# Reading the interface between a minibinder and a RelE/ParE toxin

The starting design is a helical minibinder of 85 residues that lays its third and fourth helices against a bacterial type II toxin-antitoxin system toxin of the RelE/ParE family.

Starting binder: MSRQERKLEKFERKLSKILRKKVPDPEEIYDSVMKIAKKYSEEIENAGGKAEKVKQKYFDAVLDVLEKHQELMWPILLILLEFMS

Target: MIKIIYTKQSLKHLQQIKEFISKNNPQNANNFLLKIKQQIELLVEFPQIGKVNLTMNHENIRDYVVQGYKIIYKINDNNILIIAVYKNTNFDESILSKYK

Here is the predicted structure of the unmutated complex.
Amino acid sequence: MIKIIYTKQSLKHLQQIKEFISKNNPQNANNFLLKIKQQIELLVEFPQIGKVNLTMNHENIRDYVVQGYKIIYKINDNNILIIAVYKNTNFDESILSKYK
Amino acid sequence: MSRQERKLEKFERKLSKILRKKVPDPEEIYDSVMKIAKKYSEEIENAGGKAEKVKQKYFDAVLDVLEKHQELMWPILLILLEFMS
């Protein structure tokens, strides 16, 4: 069974997303995080739903955009590694080279 | 009881509930996470301008414990973010 695994950086991204949204509505921030969780869990069933990440150009490193946030993930044999969850327009993808 | 002490007690109750549901032998995880949470509570009350550094230090520490327990990740992440807010 394929499992979802999170890098520490992706969890810090989720913390930042909660903090950003919580400025105006703390209840909305929790609901939004749960929507992101649900979409990430779809990757188990549909691992190729995201587009191949053009910066890395590696078949198994992909982008899945959910409500303006880019989920960057790697498909491995026994898991899907969530590398980043980041605002689509403000992500420096040069850091992805360490996941090749 | 201080505000931070009340938050720690609420976090402990929620953590215990999660672990009873999901882990047959929860003692090591409970002890590790609660040791971190207690230290956070002690440091954050006196952090002043260093509050963000204290939050990140102890957020990272809890993430290290959860790295080996990925199925606990989401429920504990959510209560941790509430606790540290």

On the binder's third helix, Phe59 and Leu63 cover the target's Leu11, while Asp60 and Asp64 form salt bridges with its Lys12 and Lys8. The fourth helix brings Gln70, Met73, Trp74 and Leu81 to a surface that includes the target's Tyr6, Leu11, Leu14 and Lys18.

All structures and effects here are computed, and none is measured. Each candidate makes replacements in the running best, initially the starting binder, and is compared with it.

## Candidate 1

Binder Leu81, in the fourth helix, rests against the target's Gln15 and Lys18. What does changing leucine 81 to isoleucine do?

Prediction: Computed binding goes down sharply. Isoleucine keeps the same neighbours, so the contacts do not explain the loss. Branching next to the backbone may suit this helical position poorly.

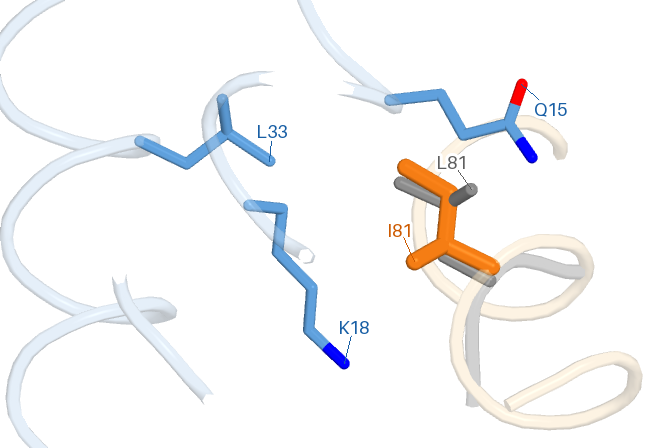
Leucine 81 to isoleucine near Gln15 and Lys18, with the old side chain gray, the new one orange and target residues blue. In every panel, a dashed line is a polar contact in that particular model; the description keeps to bonds found in a majority of the models.

## Candidate 2

Binder Met73 lies against the target's Leu11. How does methionine 73 to tyrosine fare?

Prediction: The predicted effect is strongly negative. Tyrosine still reaches Leu11, but binder Gln56 loses its hydrogen bond to the target's Gln15. A rigid ring may be too bulky here.

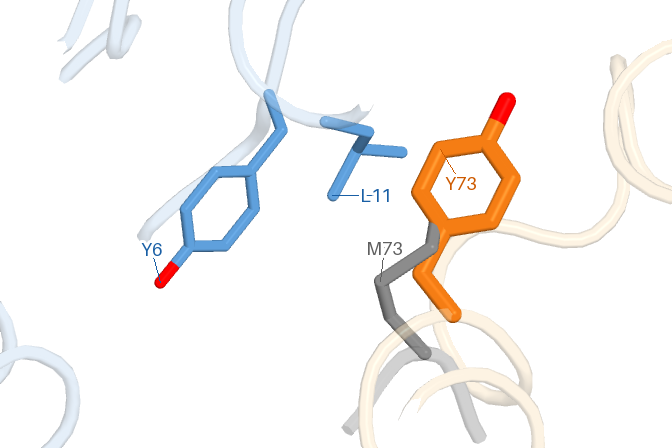
Methionine 73 to tyrosine, with the target's Tyr6 and Leu11.

## Candidate 3

What happens on changing leucine 81 to alanine, beside the target's Gln15 and Lys18?

Prediction: This is predicted to weaken binding greatly. Alanine touches only Lys18, and binder Phe59 loses contact with the target's Leu11. A methyl group probably leaves too much space unfilled.

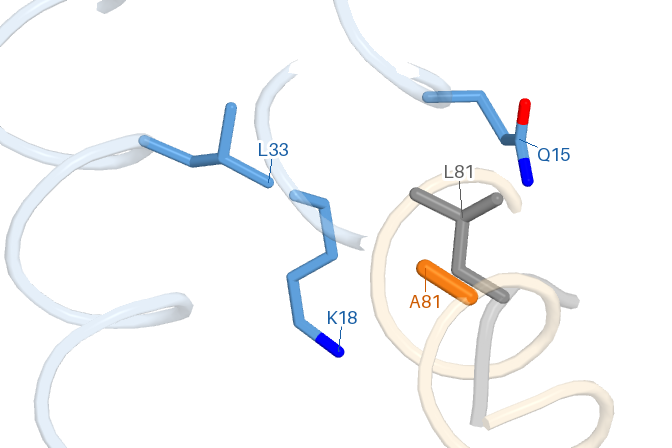
Leucine 81 to alanine, with the target's Gln15 and Lys18.

## Candidate 4

Binder Asp64, in the third helix, pairs with the target's Lys8, and Leu81 meets its Gln15 and Lys18. What follows from aspartate 64 to asparagine plus leucine 81 to phenylalanine?

Prediction: Computed binding goes down. Asparagine trades the salt bridge for a hydrogen bond, while phenylalanine keeps leucine's partners and adds the target's Leu33. Either the lost charge or the larger ring could be responsible.

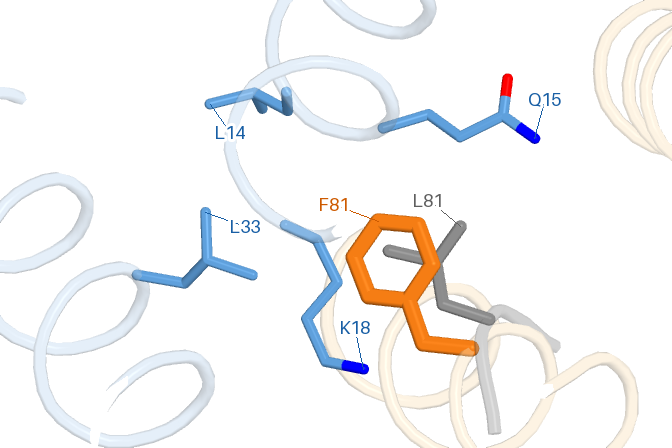
Leucine 81 to phenylalanine, with the target's Gln15, Lys18 and Leu33.

## Candidate 5

How does leucine 81 to serine affect the patch at the target's Gln15 and Lys18?

Prediction: A large drop in computed binding follows. Serine reaches only Lys18, although binder Asp60 and Leu78 gain contacts with the target's Lys12 and Leu33, respectively. Like alanine, it probably offers too little nonpolar surface.

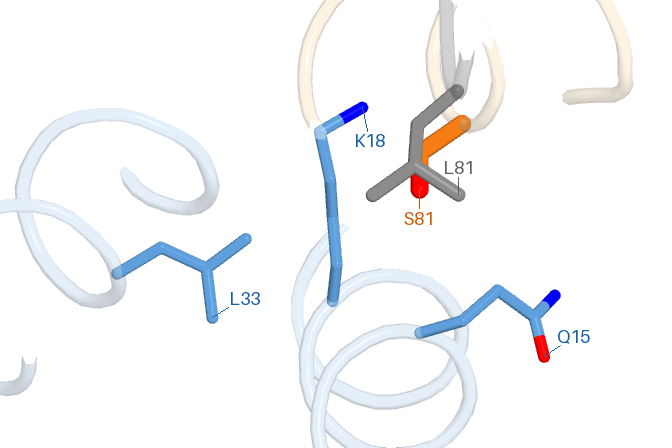
Leucine 81 to serine, with the target's Gln15 and Lys18.

## Candidate 6

Binder Leu63, in the third helix, touches the target's Lys8 and Leu11. What comes of leucine 63 to phenylalanine?

Prediction: The replacement is predicted to weaken binding substantially. The ring keeps Leu11 but loses Lys8, perhaps because it is too large to settle between them.

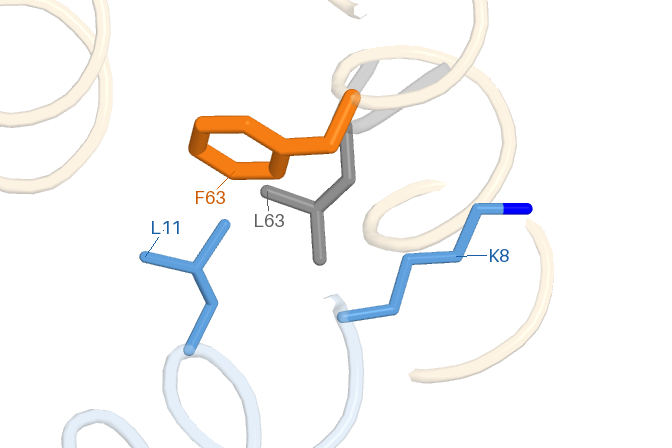
Leucine 63 to phenylalanine, with the target's Lys8 and Leu11.

## Candidate 7

Binder Gln56 hydrogen-bonds to the target's Gln15, which Leu81 also touches, along with Lys18. What about glutamine 56 to threonine with leucine 81 to lysine?

Prediction: The predicted effect is strongly negative, and the binder cannot be placed reliably. Threonine may be too short for the hydrogen bond, and lysine may repel the target's Lys18, but their effects cannot be separated.

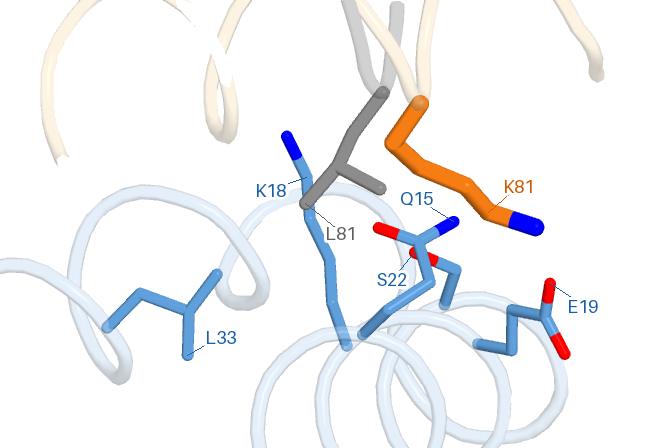
Leucine 81 to lysine, with the target's Gln15, Lys18 and Glu19.

## Candidate 8

Binder Gln70 touches the target's Ile5 and hydrogen-bonds to its Tyr6 backbone, while Leu81 meets its Gln15 and Lys18. How do glutamine 70 to tyrosine and leucine 81 to asparagine fare together?

Prediction: Computed binding falls steeply, with no dependable arrangement of the complex. Losing the amide at 70 or the nonpolar group at 81 could account for this.

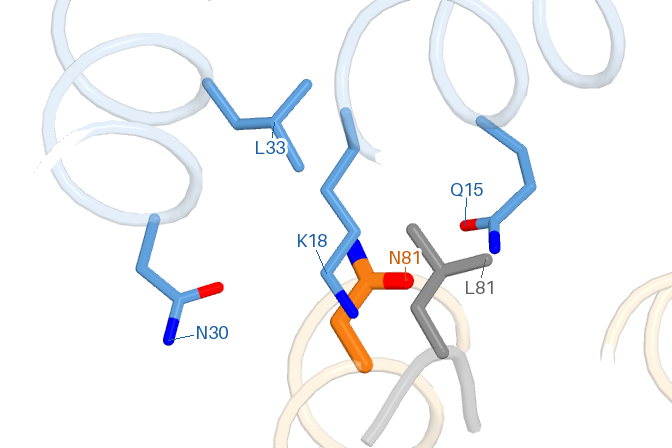
Leucine 81 to asparagine, with the target's Gln15, Lys18 and Asn30.

## Candidate 9

Binder Leu63 touches the target's Lys8 and Leu11, and Asp64 pairs with that lysine. What results from leucine 63 to glutamine and aspartate 64 to glutamate?

Prediction: The pair is predicted to weaken binding greatly. Glutamine retains only Leu11, and glutamate finds no lasting partner. Binder Met73 and Leu78 pick up the target's Tyr6 and Leu33, respectively. Keeping the charge at 64 evidently does not guarantee the salt bridge.

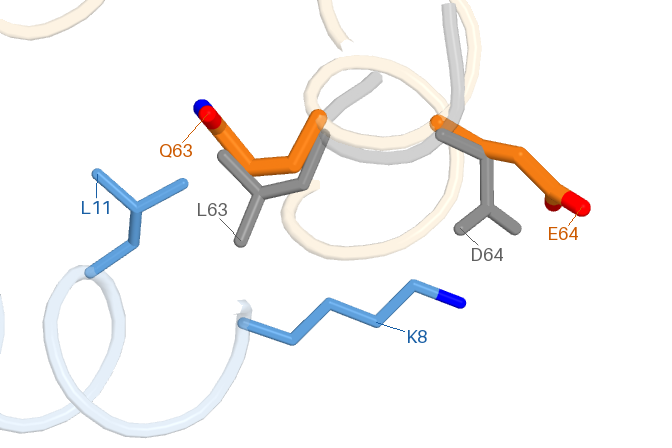
Leucine 63 to glutamine and aspartate 64 to glutamate, with the target's Lys8 and Leu11.

## Candidate 10

What does aspartate 64 to tryptophan do at the salt bridge with the target's Lys8?

Prediction: Computed binding goes far down. Tryptophan makes no persistent contact, though binder Leu78 now meets the target's Leu33 and Leu34. The lost charge pairing is a likely cause.

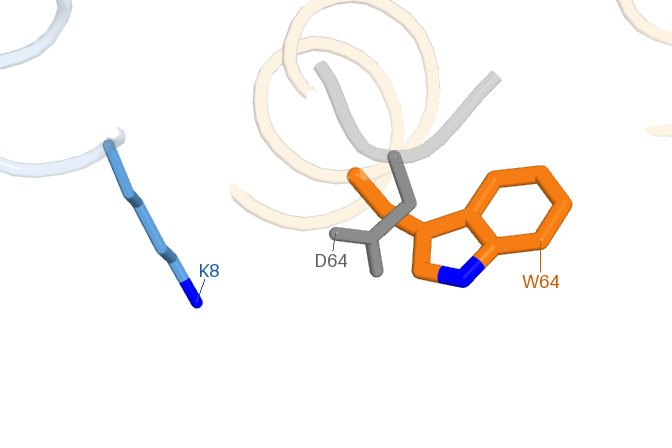
Aspartate 64 to tryptophan, with the target's Lys8.

## Candidate 11

Binder Asp64 pairs with the target's Lys8, and Leu81 sits against its Gln15 and Lys18. How does aspartate 64 to glutamate combine with leucine 81 to lysine?

Prediction: The predicted effect is heavily negative, and the binder's position is uncertain. Both replacements also appear in earlier unfavorable pairs, but neither is tested alone.

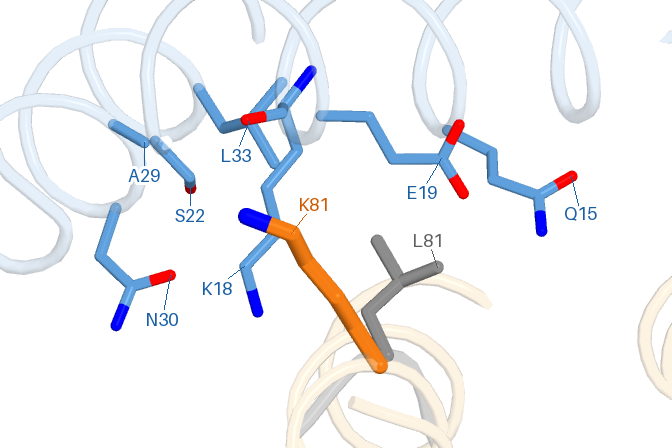
Leucine 81 to lysine, laid onto the earlier design's pose, with the target's Gln15 and Lys18.

## Candidate 12

Binder Asp60 forms a salt bridge with the target's Lys12. What follows from aspartate 60 to tryptophan?

Prediction: Computed binding drops markedly. The ring lies against the target's Lys8 and Lys12, and binder Glu67 gains a salt bridge to Lys8, but Gln56 loses its hydrogen bond to the target's Gln15. Covering Lys12 seems a poor substitute for balancing its charge.

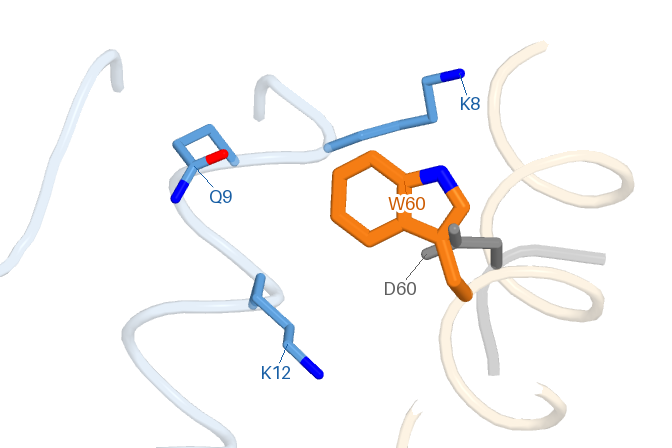
Aspartate 60 to tryptophan, with the target's Lys8, Gln9 and Lys12.

## Candidate 13

Binder Gln70 engages the target's Ile5 and Tyr6, and Leu81 its Gln15 and Lys18. What about glutamine 70 to glycine with leucine 81 to isoleucine?

Prediction: The predicted effect is strongly negative, and no trustworthy pose emerges. Isoleucine alone is already costly, so glycine's share is unclear, though it removes the hydrogen-bonding side chain.

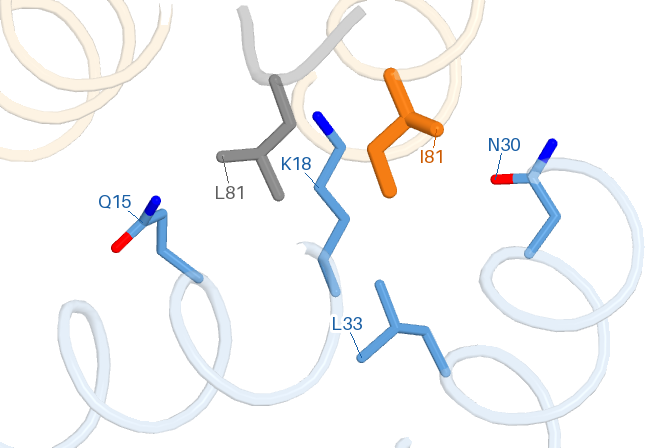
Leucine 81 to isoleucine, with the target's Gln15, Lys18 and Leu33.

## Candidate 14

Binder Leu77, in the fourth helix, only grazes the target's Leu11 and Leu14. What does leucine 77 to lysine do?

Prediction: It is predicted to weaken binding severely, leaving the binder's placement unresolved. Burying a charge beside these leucines is probably expensive, however light the original contact.

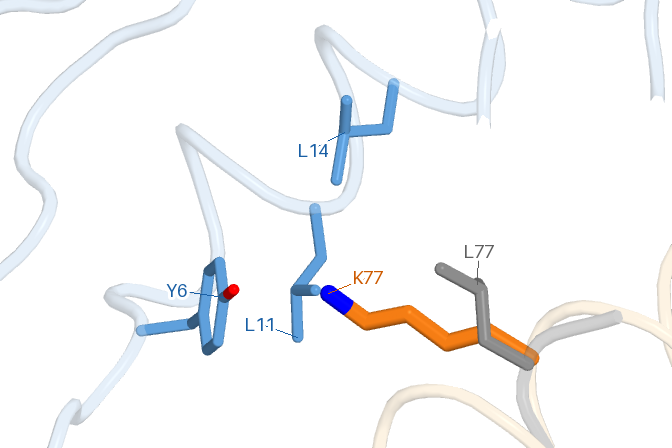
Leucine 77 to lysine, laid onto the earlier design's pose, with the target's Leu11 and Leu14.

## Candidate 15

Binder Met73 touches the target's Leu11, and Glu82, further along the fourth helix, brushes its Lys18. How do methionine 73 to valine and glutamate 82 to aspartate fare?

Prediction: Computed binding goes up, and both replacements enter the running best. Valine meets the target's Tyr6 and Leu11, while aspartate forms a salt bridge with its Lys18 and a hydrogen bond with its Asn30.

Elsewhere, binder Glu67 hydrogen-bonds to the target's Lys8 backbone and Leu63 reaches its Lys12. Binder Phe59 loses the target's Leu11 and Lys12, and Gln56 loses its hydrogen bond. The shorter side chains may fit more snugly, but neither can be credited alone.

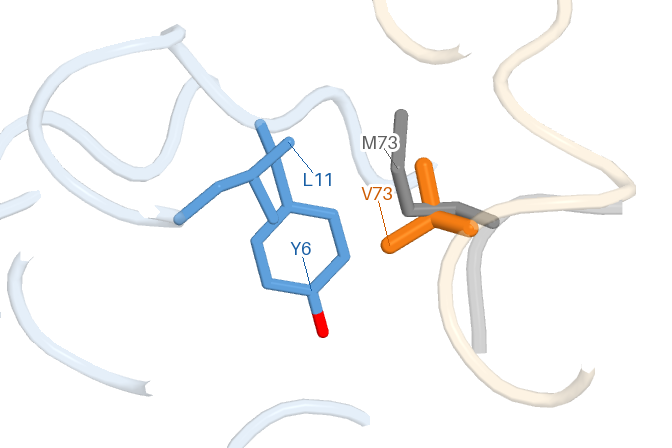
Methionine 73 to valine, with the target's Tyr6 and Leu11.

## Candidate 16

Binder Leu63 now touches the target's Lys8, Leu11 and Lys12. What comes of leucine 63 to alanine?

Prediction: This is predicted to strengthen binding, so alanine joins Val73 and Asp82 in the running best. It touches only Leu11, but binder Phe59 regains Leu11 and Lys12, and Asp64 nestles against Lys8. A small residue may let its neighbours settle, consistent with phenylalanine's earlier cost here.

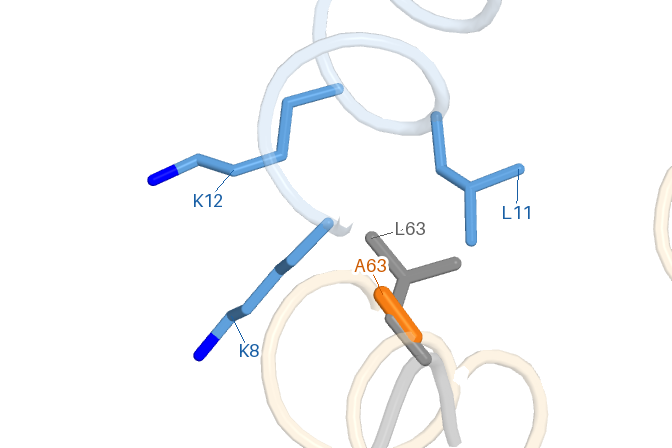
Leucine 63 to alanine, with the target's Lys8, Leu11 and Lys12.

## Candidate 17

Binder Asp64 lies against the target's Lys8 in a salt bridge, and Leu77 now rests on its Leu14. What results from aspartate 64 to glutamate plus leucine 77 to glycine?

Prediction: Computed binding goes down steeply, and the complex has no reliable pose. Glycine may leave a cavity and loosen the helix, and glutamate may miss Lys8; either could contribute.

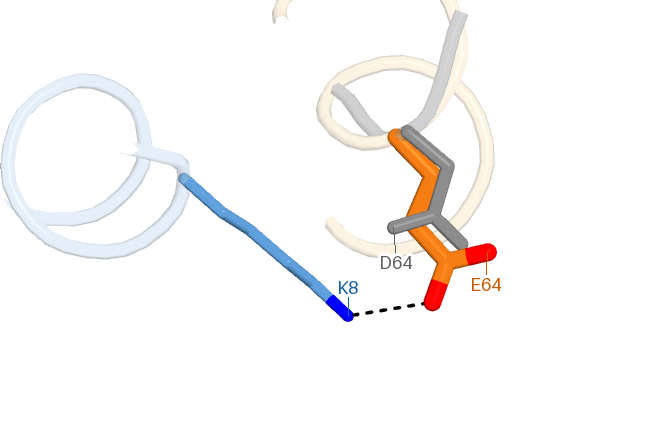
Aspartate 64 to glutamate, with the target's Lys8.

## Candidate 18

Binder Asp64 pairs with the target's Lys8, and Asp82 with its Lys18 and Asn30. What do aspartate 64 to tyrosine and aspartate 82 to proline do?

Prediction: The predicted effect is strongly negative. Each new residue merely skims its lysine. Binder Asp60 also loses the target's Lys8, and Phe59 its Leu11, while binder Lys55 gains a salt bridge to the target's Glu19 and Gln56 a hydrogen bond to its Gln16. The missing acids probably matter, and proline may distort the helix.

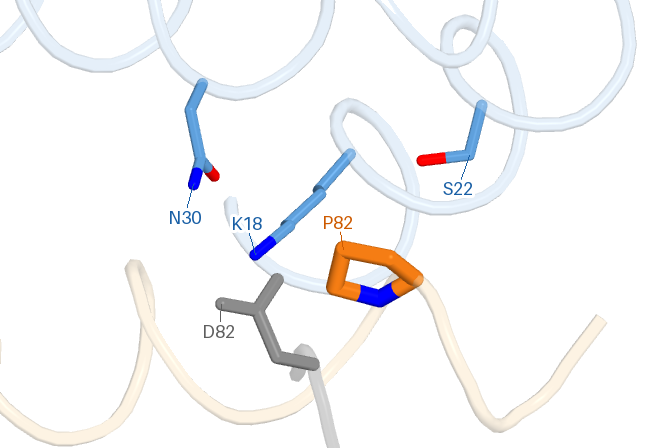
Aspartate 82 to proline, with the target's Lys18, Ser22 and Asn30.

## What the target wants

The overall best is candidate 16, carrying Ala63, Val73 and Asp82. Its computed binding is far above the starting design's, and its modelled interface is confident.

Final binder: MSRQERKLEKFERKLSKILRKKVPDPEEIYDSVMKIAKKYSEEIENAGGKAEKVKQKYFDAVADVLEKHQELVWPILLILLDFMS

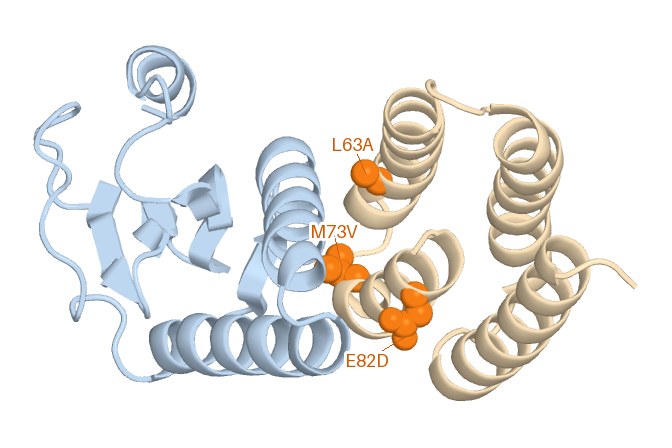
The final complex, target pale blue and binder pale orange, with side chains that differ from the start as orange spheres.

The predictions favor a nonpolar centre edged with acids. Binder Phe59, Ala63 and Val73 cover the target's Leu11, and Trp74 and Leu77 its Leu14. Small side chains suit 63 and perhaps 73, while leucine outperforms every alternative tried at 81.

Around this centre, aspartates at binder positions 60, 64 and 82 pair with the target's Lys12, Lys8 and Lys18. Binder Gln56, Glu67, Gln70 and Trp74 supply hydrogen bonds, though none is tested alone.

The predictions argue against aromatic rings at 60, 63, 64 or 73, a positive charge at 77, and a small or differently branched residue at 81.